Target, the isopentenyl-diphosphate Delta-isomerase from Vibrio: MTSATERVVLIDSNYQPIGTAEKASIHDENTPLHLAFSCYLFNDLNQVLLTRRSLEKIAWPGVWTNSFCGHPLPEEVFSDAVYRRADYELGAKISDIRCVCEEFHYYARDSSGVIENEFCPVFQARLSSELAPRATEVADFVWIDFDELLHSVQSAPFAFSPWMCEQLSKRELVAHIKQGLLF
Starting binder, a 70-residue minibinder: QASLFDFLLYFRKKDPAIYRFFARQYRKMMRLAREQGLLEDPEIMREIYARFIKRMKRILERGPFYRRLR

Modelled complex:
Amino acid sequence: MTSATERVVLIDSNYQPIGTAEKASIHDENTPLHLAFSCYLFNDLNQVLLTRRSLEKIAWPGVWTNSFCGHPLPEEVFSDAVYRRADYELGAKISDIRCVCEEFHYYARDSSGVIENEFCPVFQARLSSELAPRATEVADFVWIDFDELLHSVQSAPFAFSPWMCEQLSKRELVAHIKQGLLF
Amino acid sequence: QASLFDFLLYFRKKDPAIYRFFARQYRKMMRLAREQGLLEDPEIMREIYARFIKRMKRILERGPFYRRLR
């Protein structure tokens, strides 16, 4: 199960699947629009898991960001992709997956010139096991109060991934997360 | 709602620090439920209370408070 054999789903401007590409080679200076997701993982104190991307990541290495992201496989439903990546990246079992933003499109260039170009629905979930982060994916992690994270991205956006800063600036997305924290 | 009240009252005498911590979490939860406009829906609030109790019990089973209760 290496990323060299993993494929991502290419989509058109109406978010319809149009093909697939190898994940290992997709991110460069001309990255095509493809499916992804972001997830915010919460513990029983309603703290969110913040993770630092491994220095081995192609895009935004070493950057503090939302709990985890991933790419659905061809024909894979988003919830299955969220379960699969939680296990792979964090060694985590999760529950209560909720979509908090159905239509988030993200296009950005990191400092090395690598482009992300994604249709990236955003989810939240709850942790139901211990964590065993995979070192090739996660360099560090911390649990932080969600309100403290919101203040931090406002005060120091340069310290975090641009997609998390953009996601957490969306009032409806934040309201959906907060609603999910009641359950 | 009665089982939430019983859960919190148990700790008021047994360990006031645990009581104060959970009371604070309860107030946060109630403020959030009010913000979301849910306080007037008794069926939804019943589920919210049940979920809250479940999370607090898990904290007791595996958190630092577990050792204090022994």
Every structure here, and every change in binding, was computed, not measured in a laboratory.

The first round carried three substitutions in the starting design, F21H, Q36G and R55K. On the binder's helix 2, F21 packed against the target's L45, and Q36 lay against Q179 and L182. On helix 3, R55 packed on the target's D44 and R126, close to the like charge of R126, and hydrogen-bonded to the backbone of F183. The result was a large predicted loss, and the starting design remained the incumbent. The variant could not be placed on the target with confidence, so its new contacts cannot be read. Glycine has no side chain to replace what Q36 offered, which may be part of the reason, but the three changes were not separated.

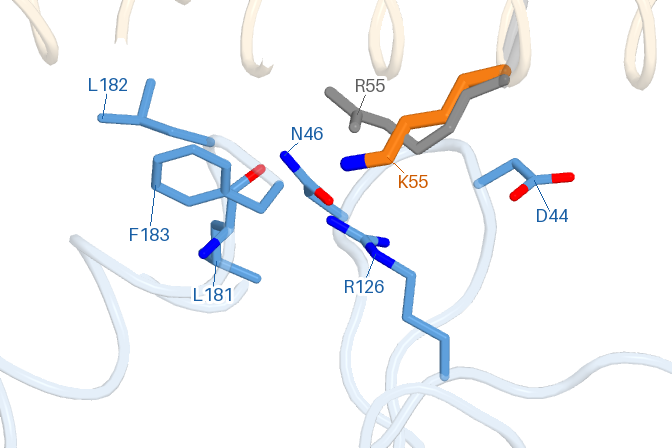
R55K, with the variant laid onto the earlier design's pose: the old side chain is gray, the new one orange, and the target's residues, including D44, R126 and F183, blue. Dashes in these pictures mark polar contacts in a single prediction; the text follows the consensus of the predictions, so the two can differ.

Round two, again from the starting design, brought I44R, E47Q and M56F, all on the binder's helix 3. I44 and E47 both packed against the target's F183, while M56 only grazed D44. A large predicted loss followed, and the incumbent stood. Once more the model gave no trustworthy placement. A plausible contributor is I44R, which puts a charged side chain where a greasy one had met the aromatic F183.

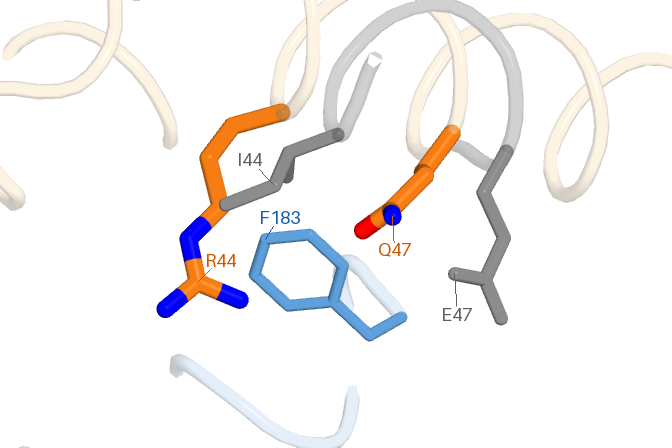
I44R and E47Q, drawn with the target's F183.

In the third round the substitutions were Q36F, near the end of helix 2, and L38Y, in the loop that leads to helix 3. Q36 lay on the target's Q179 and L182; L38 made only slight contact with L182. This was a predicted gain, so both changes were carried forward in a new incumbent. F36 now packed on A175, K178 and Q179, and Y38 packed on Q179, L182 and F183 while hydrogen-bonding to Q179. The likely reason is size: two large aromatic side chains cover more of the target than the pair they replaced. Which of them mattered more is unknown.

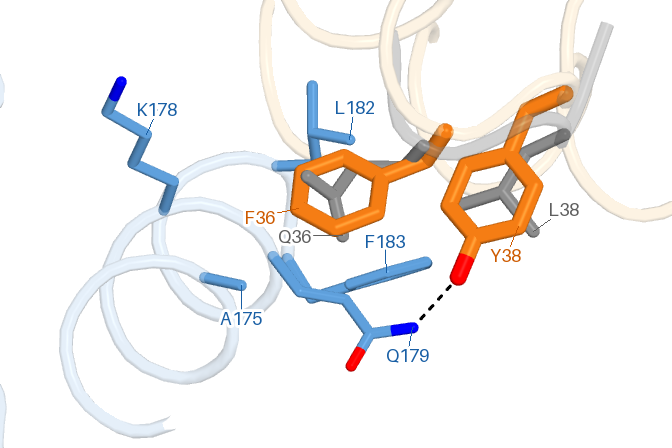
Q36F and L38Y, drawn with the target's A175, K178, Q179, L182 and F183.

Round four set L32E and R55L into that incumbent. L32, on helix 2, packed on the target's K178 and L182; R55 still packed on D44 and R126. The outcome was a large predicted loss, and neither change was kept. E32 formed a salt bridge with K178 and stayed against L182, but it also sat near the like charge of D147. L55 kept D44 and lost R126. The repulsion between E32 and D147 may have offset the new salt bridge, though R55L could be equally responsible.

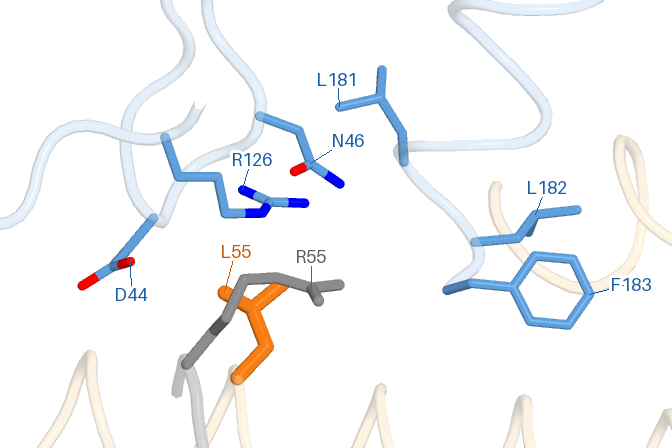
R55L, drawn with the target's D44, N46, R126, L181, L182 and F183.

The fifth round combined F36Y, E47Q and I48M. In the incumbent, F36 packed on the target's A175, K178 and Q179, E47 on F183, and I48, also on helix 3, on L182 and F183. All three replacements look mild on paper. Even so, the model returned a large predicted loss, and the incumbent was unchanged. The binder no longer had a dependable position on the target, so there are no contacts to explain the result or to divide it among the three.

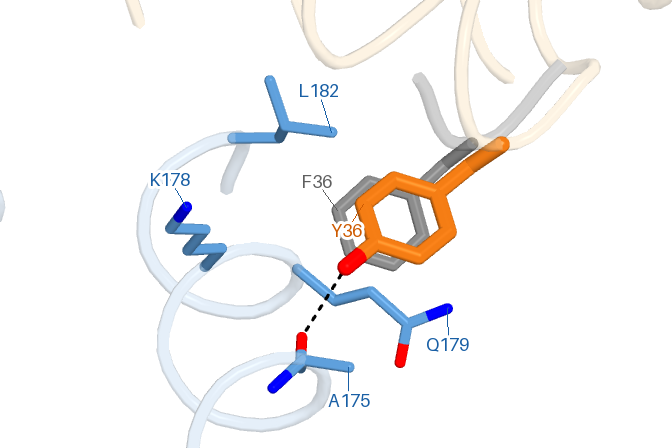
F36Y, drawn with the target's A175, K178, Q179 and L182.

K28V and L32E made up round six, both on helix 2. K28 held a salt bridge with the target's D145, and L32 packed on K178 and L182. Here came a predicted loss, smaller than the previous one, and the incumbent held. V28 had no lasting contact with the target. E32 again paired with K178, touched L182 and sat near D147. Valine cannot replace lysine's charge opposite D145, which probably contributed, but E32 was present too.

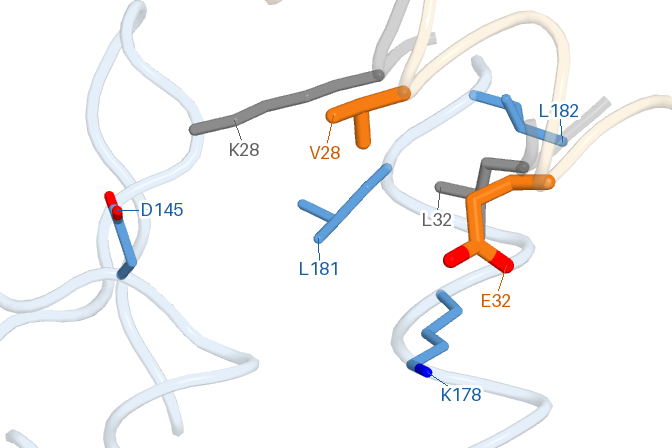
L32E and K28V, drawn with the target's D145, K178, L181 and L182.

Round seven joined K28I, Y38N and I59P. K28 was the partner of the target's D145; Y38 touched Q179, L182 and F183; and I59, on helix 3, packed on D44 and L45. The model gave a predicted loss, so the incumbent remained. None of the three new residues kept steady contact with the target, and the binder settled in a different pose. Proline tends to disrupt a helix, so I59P may have helped to shift it, but the changes cannot be told apart.

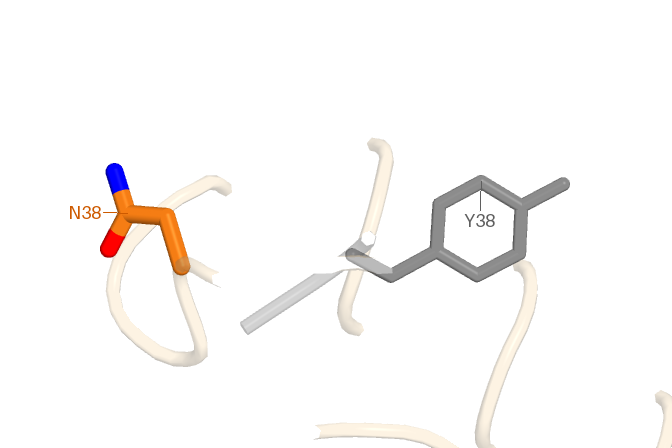
Y38N, with the old binder laid onto the new pose; no target residue is close enough to be drawn.

For round eight the substitutions were I48L, R51K and R58N, all on helix 3. I48 packed on the target's L182 and F183, R51 on F183, and R58 both packed on D44 and formed a salt bridge with it. A predicted loss resulted, and the incumbent was retained. L48 and K51 reproduced the contacts of the residues they replaced. N58 still touched D44 but, being uncharged, could not keep the salt bridge, which is the likeliest weakness.

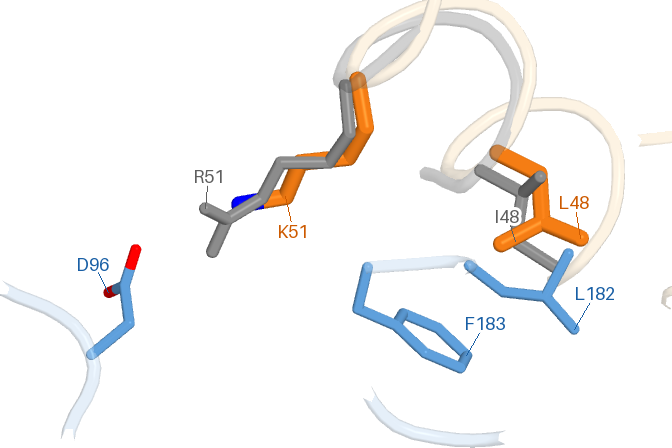
I48L and R51K, drawn with the target's D96, L182 and F183.

Round nine paired L32F with R58A. L32 packed on the target's K178 and L182, and R58 held its salt bridge with D44. It was a large predicted loss, leaving the incumbent in place. F32 kept both of the old contacts and added D147, while A58 was left with only a slight touch on D44. The binder's R62 formed a salt bridge with D44 instead, and R31 formed one with D147. The contacts at position 32 do not explain the drop; losing the charge at 58 might.

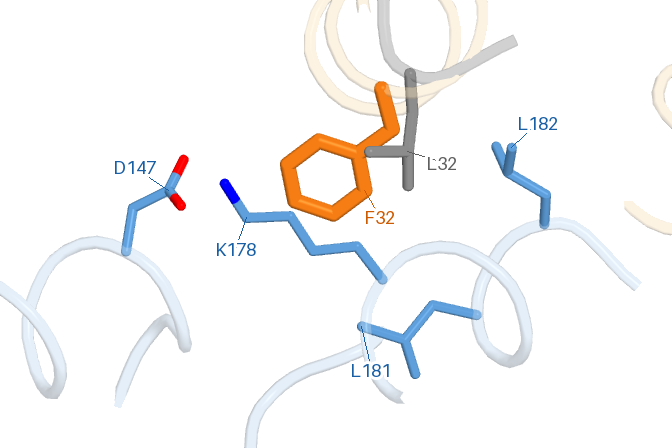
L32F, drawn with the target's D147, K178, L181 and L182.

In round ten came L32A, F36N and R58T. These replaced the leucine on the target's K178 and L182, the phenylalanine on A175, K178 and Q179, and the arginine paired with D44. The prediction was a large loss, and the incumbent survived. No reliable pose emerged. All three new side chains are smaller than the old ones, so less of the target was probably covered, although no single change can be blamed.

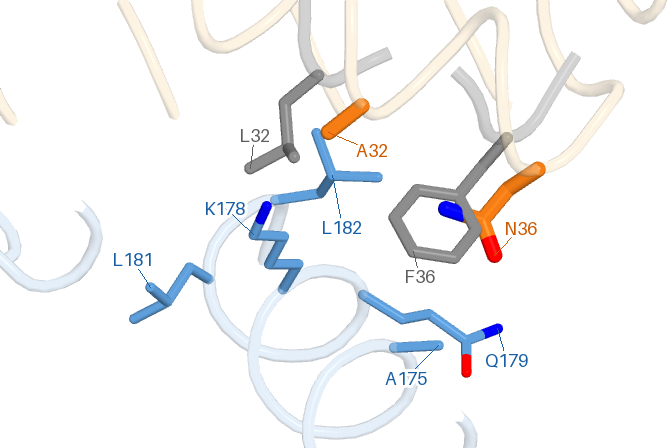
F36N and L32A, drawn with the target's A175, K178, Q179, L181 and L182.

F21Y, L32G and E35Q, all on helix 2, formed the eleventh round. F21 packed on the target's L45, L32 on K178 and L182, and E35 came only marginally near K178. The computed result was a predicted loss, with no change of incumbent. Y21 still packed on L45. G32 hardly reached L182, and Q35 had no lasting contact. The simplest inference is that glycine left a gap where leucine had been.

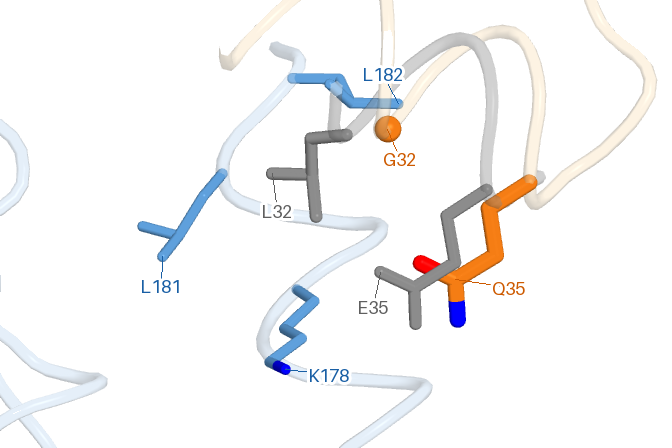
L32G and E35Q, drawn with the target's K178, L181 and L182.

Round twelve introduced Q25N, F36P and R58Y. Q25, on helix 2, had little contact with the target's L45; F36 packed on A175, K178 and Q179; R58 was bound to D44 by its salt bridge. Again there was a large predicted loss, and nothing was carried forward. The model could not settle on a placement. Proline at 36 both removes the aromatic ring and suits a helix poorly, a likely but unisolated cause.

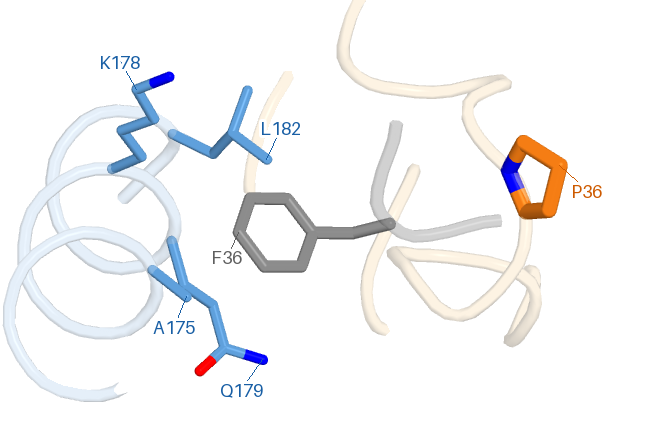
F36P, with the variant laid onto the earlier design's pose and the target's A175, K178, Q179 and L182 drawn.

The thirteenth round held E35I, E47Y and R58A. E35 sat at the edge of the target's K178, E47 packed on F183, and R58 paired with D44. Another large predicted loss left the incumbent standing. I35 and Y47 had no steady contact with the target, so F183 lost a neighbor even though tyrosine is bigger than glutamate. A58 still packed on D44, but without a charge to pair with it, which probably counted against the variant.

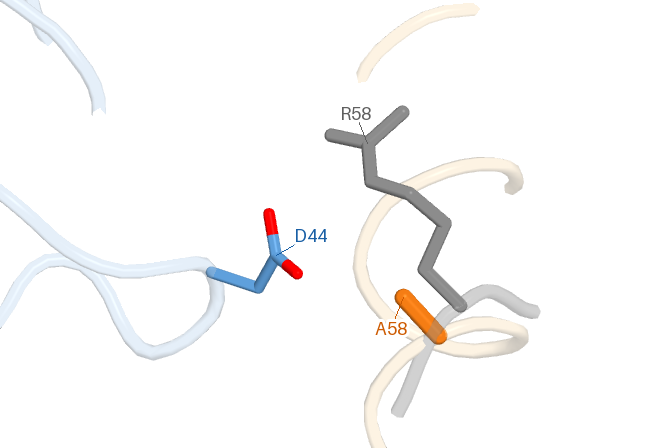
R58A, drawn with the target's D44.

Two neighbors on helix 3 changed in round fourteen, through R58M and I59L. R58 had its salt bridge with the target's D44, and I59 packed on D44 and L45. The outcome was a predicted loss, and the incumbent was kept. L59 preserved both contacts of I59. M58 only skimmed D44, and methionine has no charge to offer an aspartate, so position 58 is the more likely source of the loss.

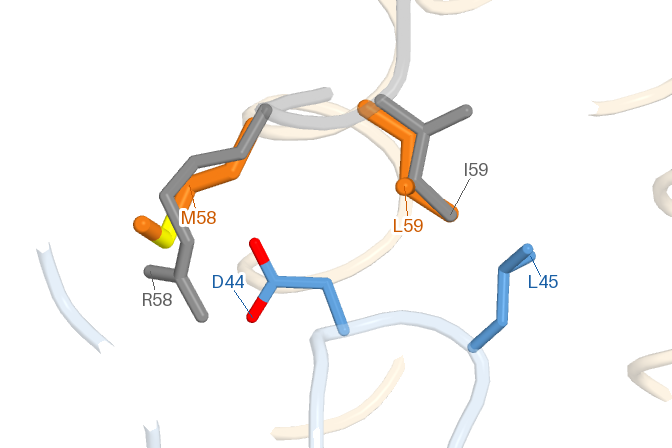
I59L and R58M, drawn with the target's D44 and L45.

Round fifteen comprised F22L, R51K and R67Y. Neither F22, on helix 2, nor R67, on helix 4, had steady contact with the target, while R51 packed on F183. This time there was a predicted gain, and all three substitutions entered the new incumbent. K51 kept the packing on F183, and L22 and Y67 still had no lasting contact. Elsewhere the binder's R62 formed a salt bridge with the target's E130. That pairing of opposite charges may account for some of the gain, but the contacts do not show which substitution brought it about.

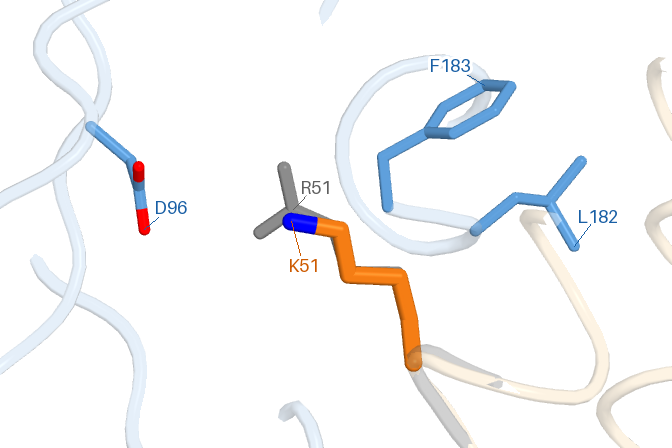
R51K, drawn with the target's D96, L182 and F183.

The run ended there, with the round-fifteen design as the overall best and a predicted gain over the start. It differs from the starting binder by F22L, Q36F, L38Y, R51K and R67Y.
Best design: QASLFDFLLYFRKKDPAIYRFLARQYRKMMRLAREFGYLEDPEIMREIYAKFIKRMKRILERGPFYYRLR

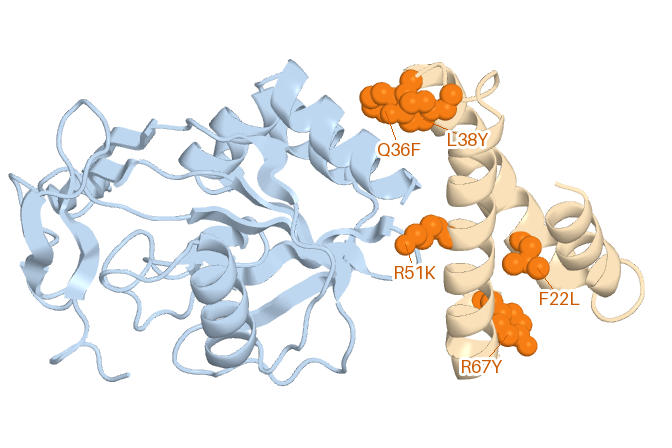
The whole final complex, with the target in pale blue, the binder in pale orange, and the side chains that differ from the start as orange spheres.

Taken together, the predictions favor a binder that lays large nonpolar and aromatic side chains over the target's A175, K178, Q179, L182 and F183, and places positive charge opposite its acidic residues. At binder position 36, phenylalanine is preferred; variants with glycine, tyrosine, asparagine or proline there all lost, always alongside other changes. Tyrosine suits position 38, where it reaches Q179, L182 and F183. Leucine is the best choice seen at 32: glutamate, phenylalanine, alanine and glycine all appeared in losing variants, so neither a charge, a bulkier ring nor a smaller residue is supported.

Arginine at 58 is the most repeated lesson. Asparagine, alanine, threonine, tyrosine and methionine each came with a loss, which fits a need for positive charge beside D44, though no round tested 58 alone. Lysine at 28, opposite D145, is worth keeping for the same reason, and R62 can pair with D44 or E130. Position 51 tolerates lysine in place of arginine.

Against F183, the predictions favor keeping I44, E47 and I48, and against D44 and L45, keeping F21 and I59. Arginine at 44 and proline within the helices look like poor bets. The evidence on R55 is thinner, since lysine and leucine were each tried once, in company. Conservative swaps deserve caution too: several that preserved their contacts still sat in losing variants, and testing them singly would show which ones matter.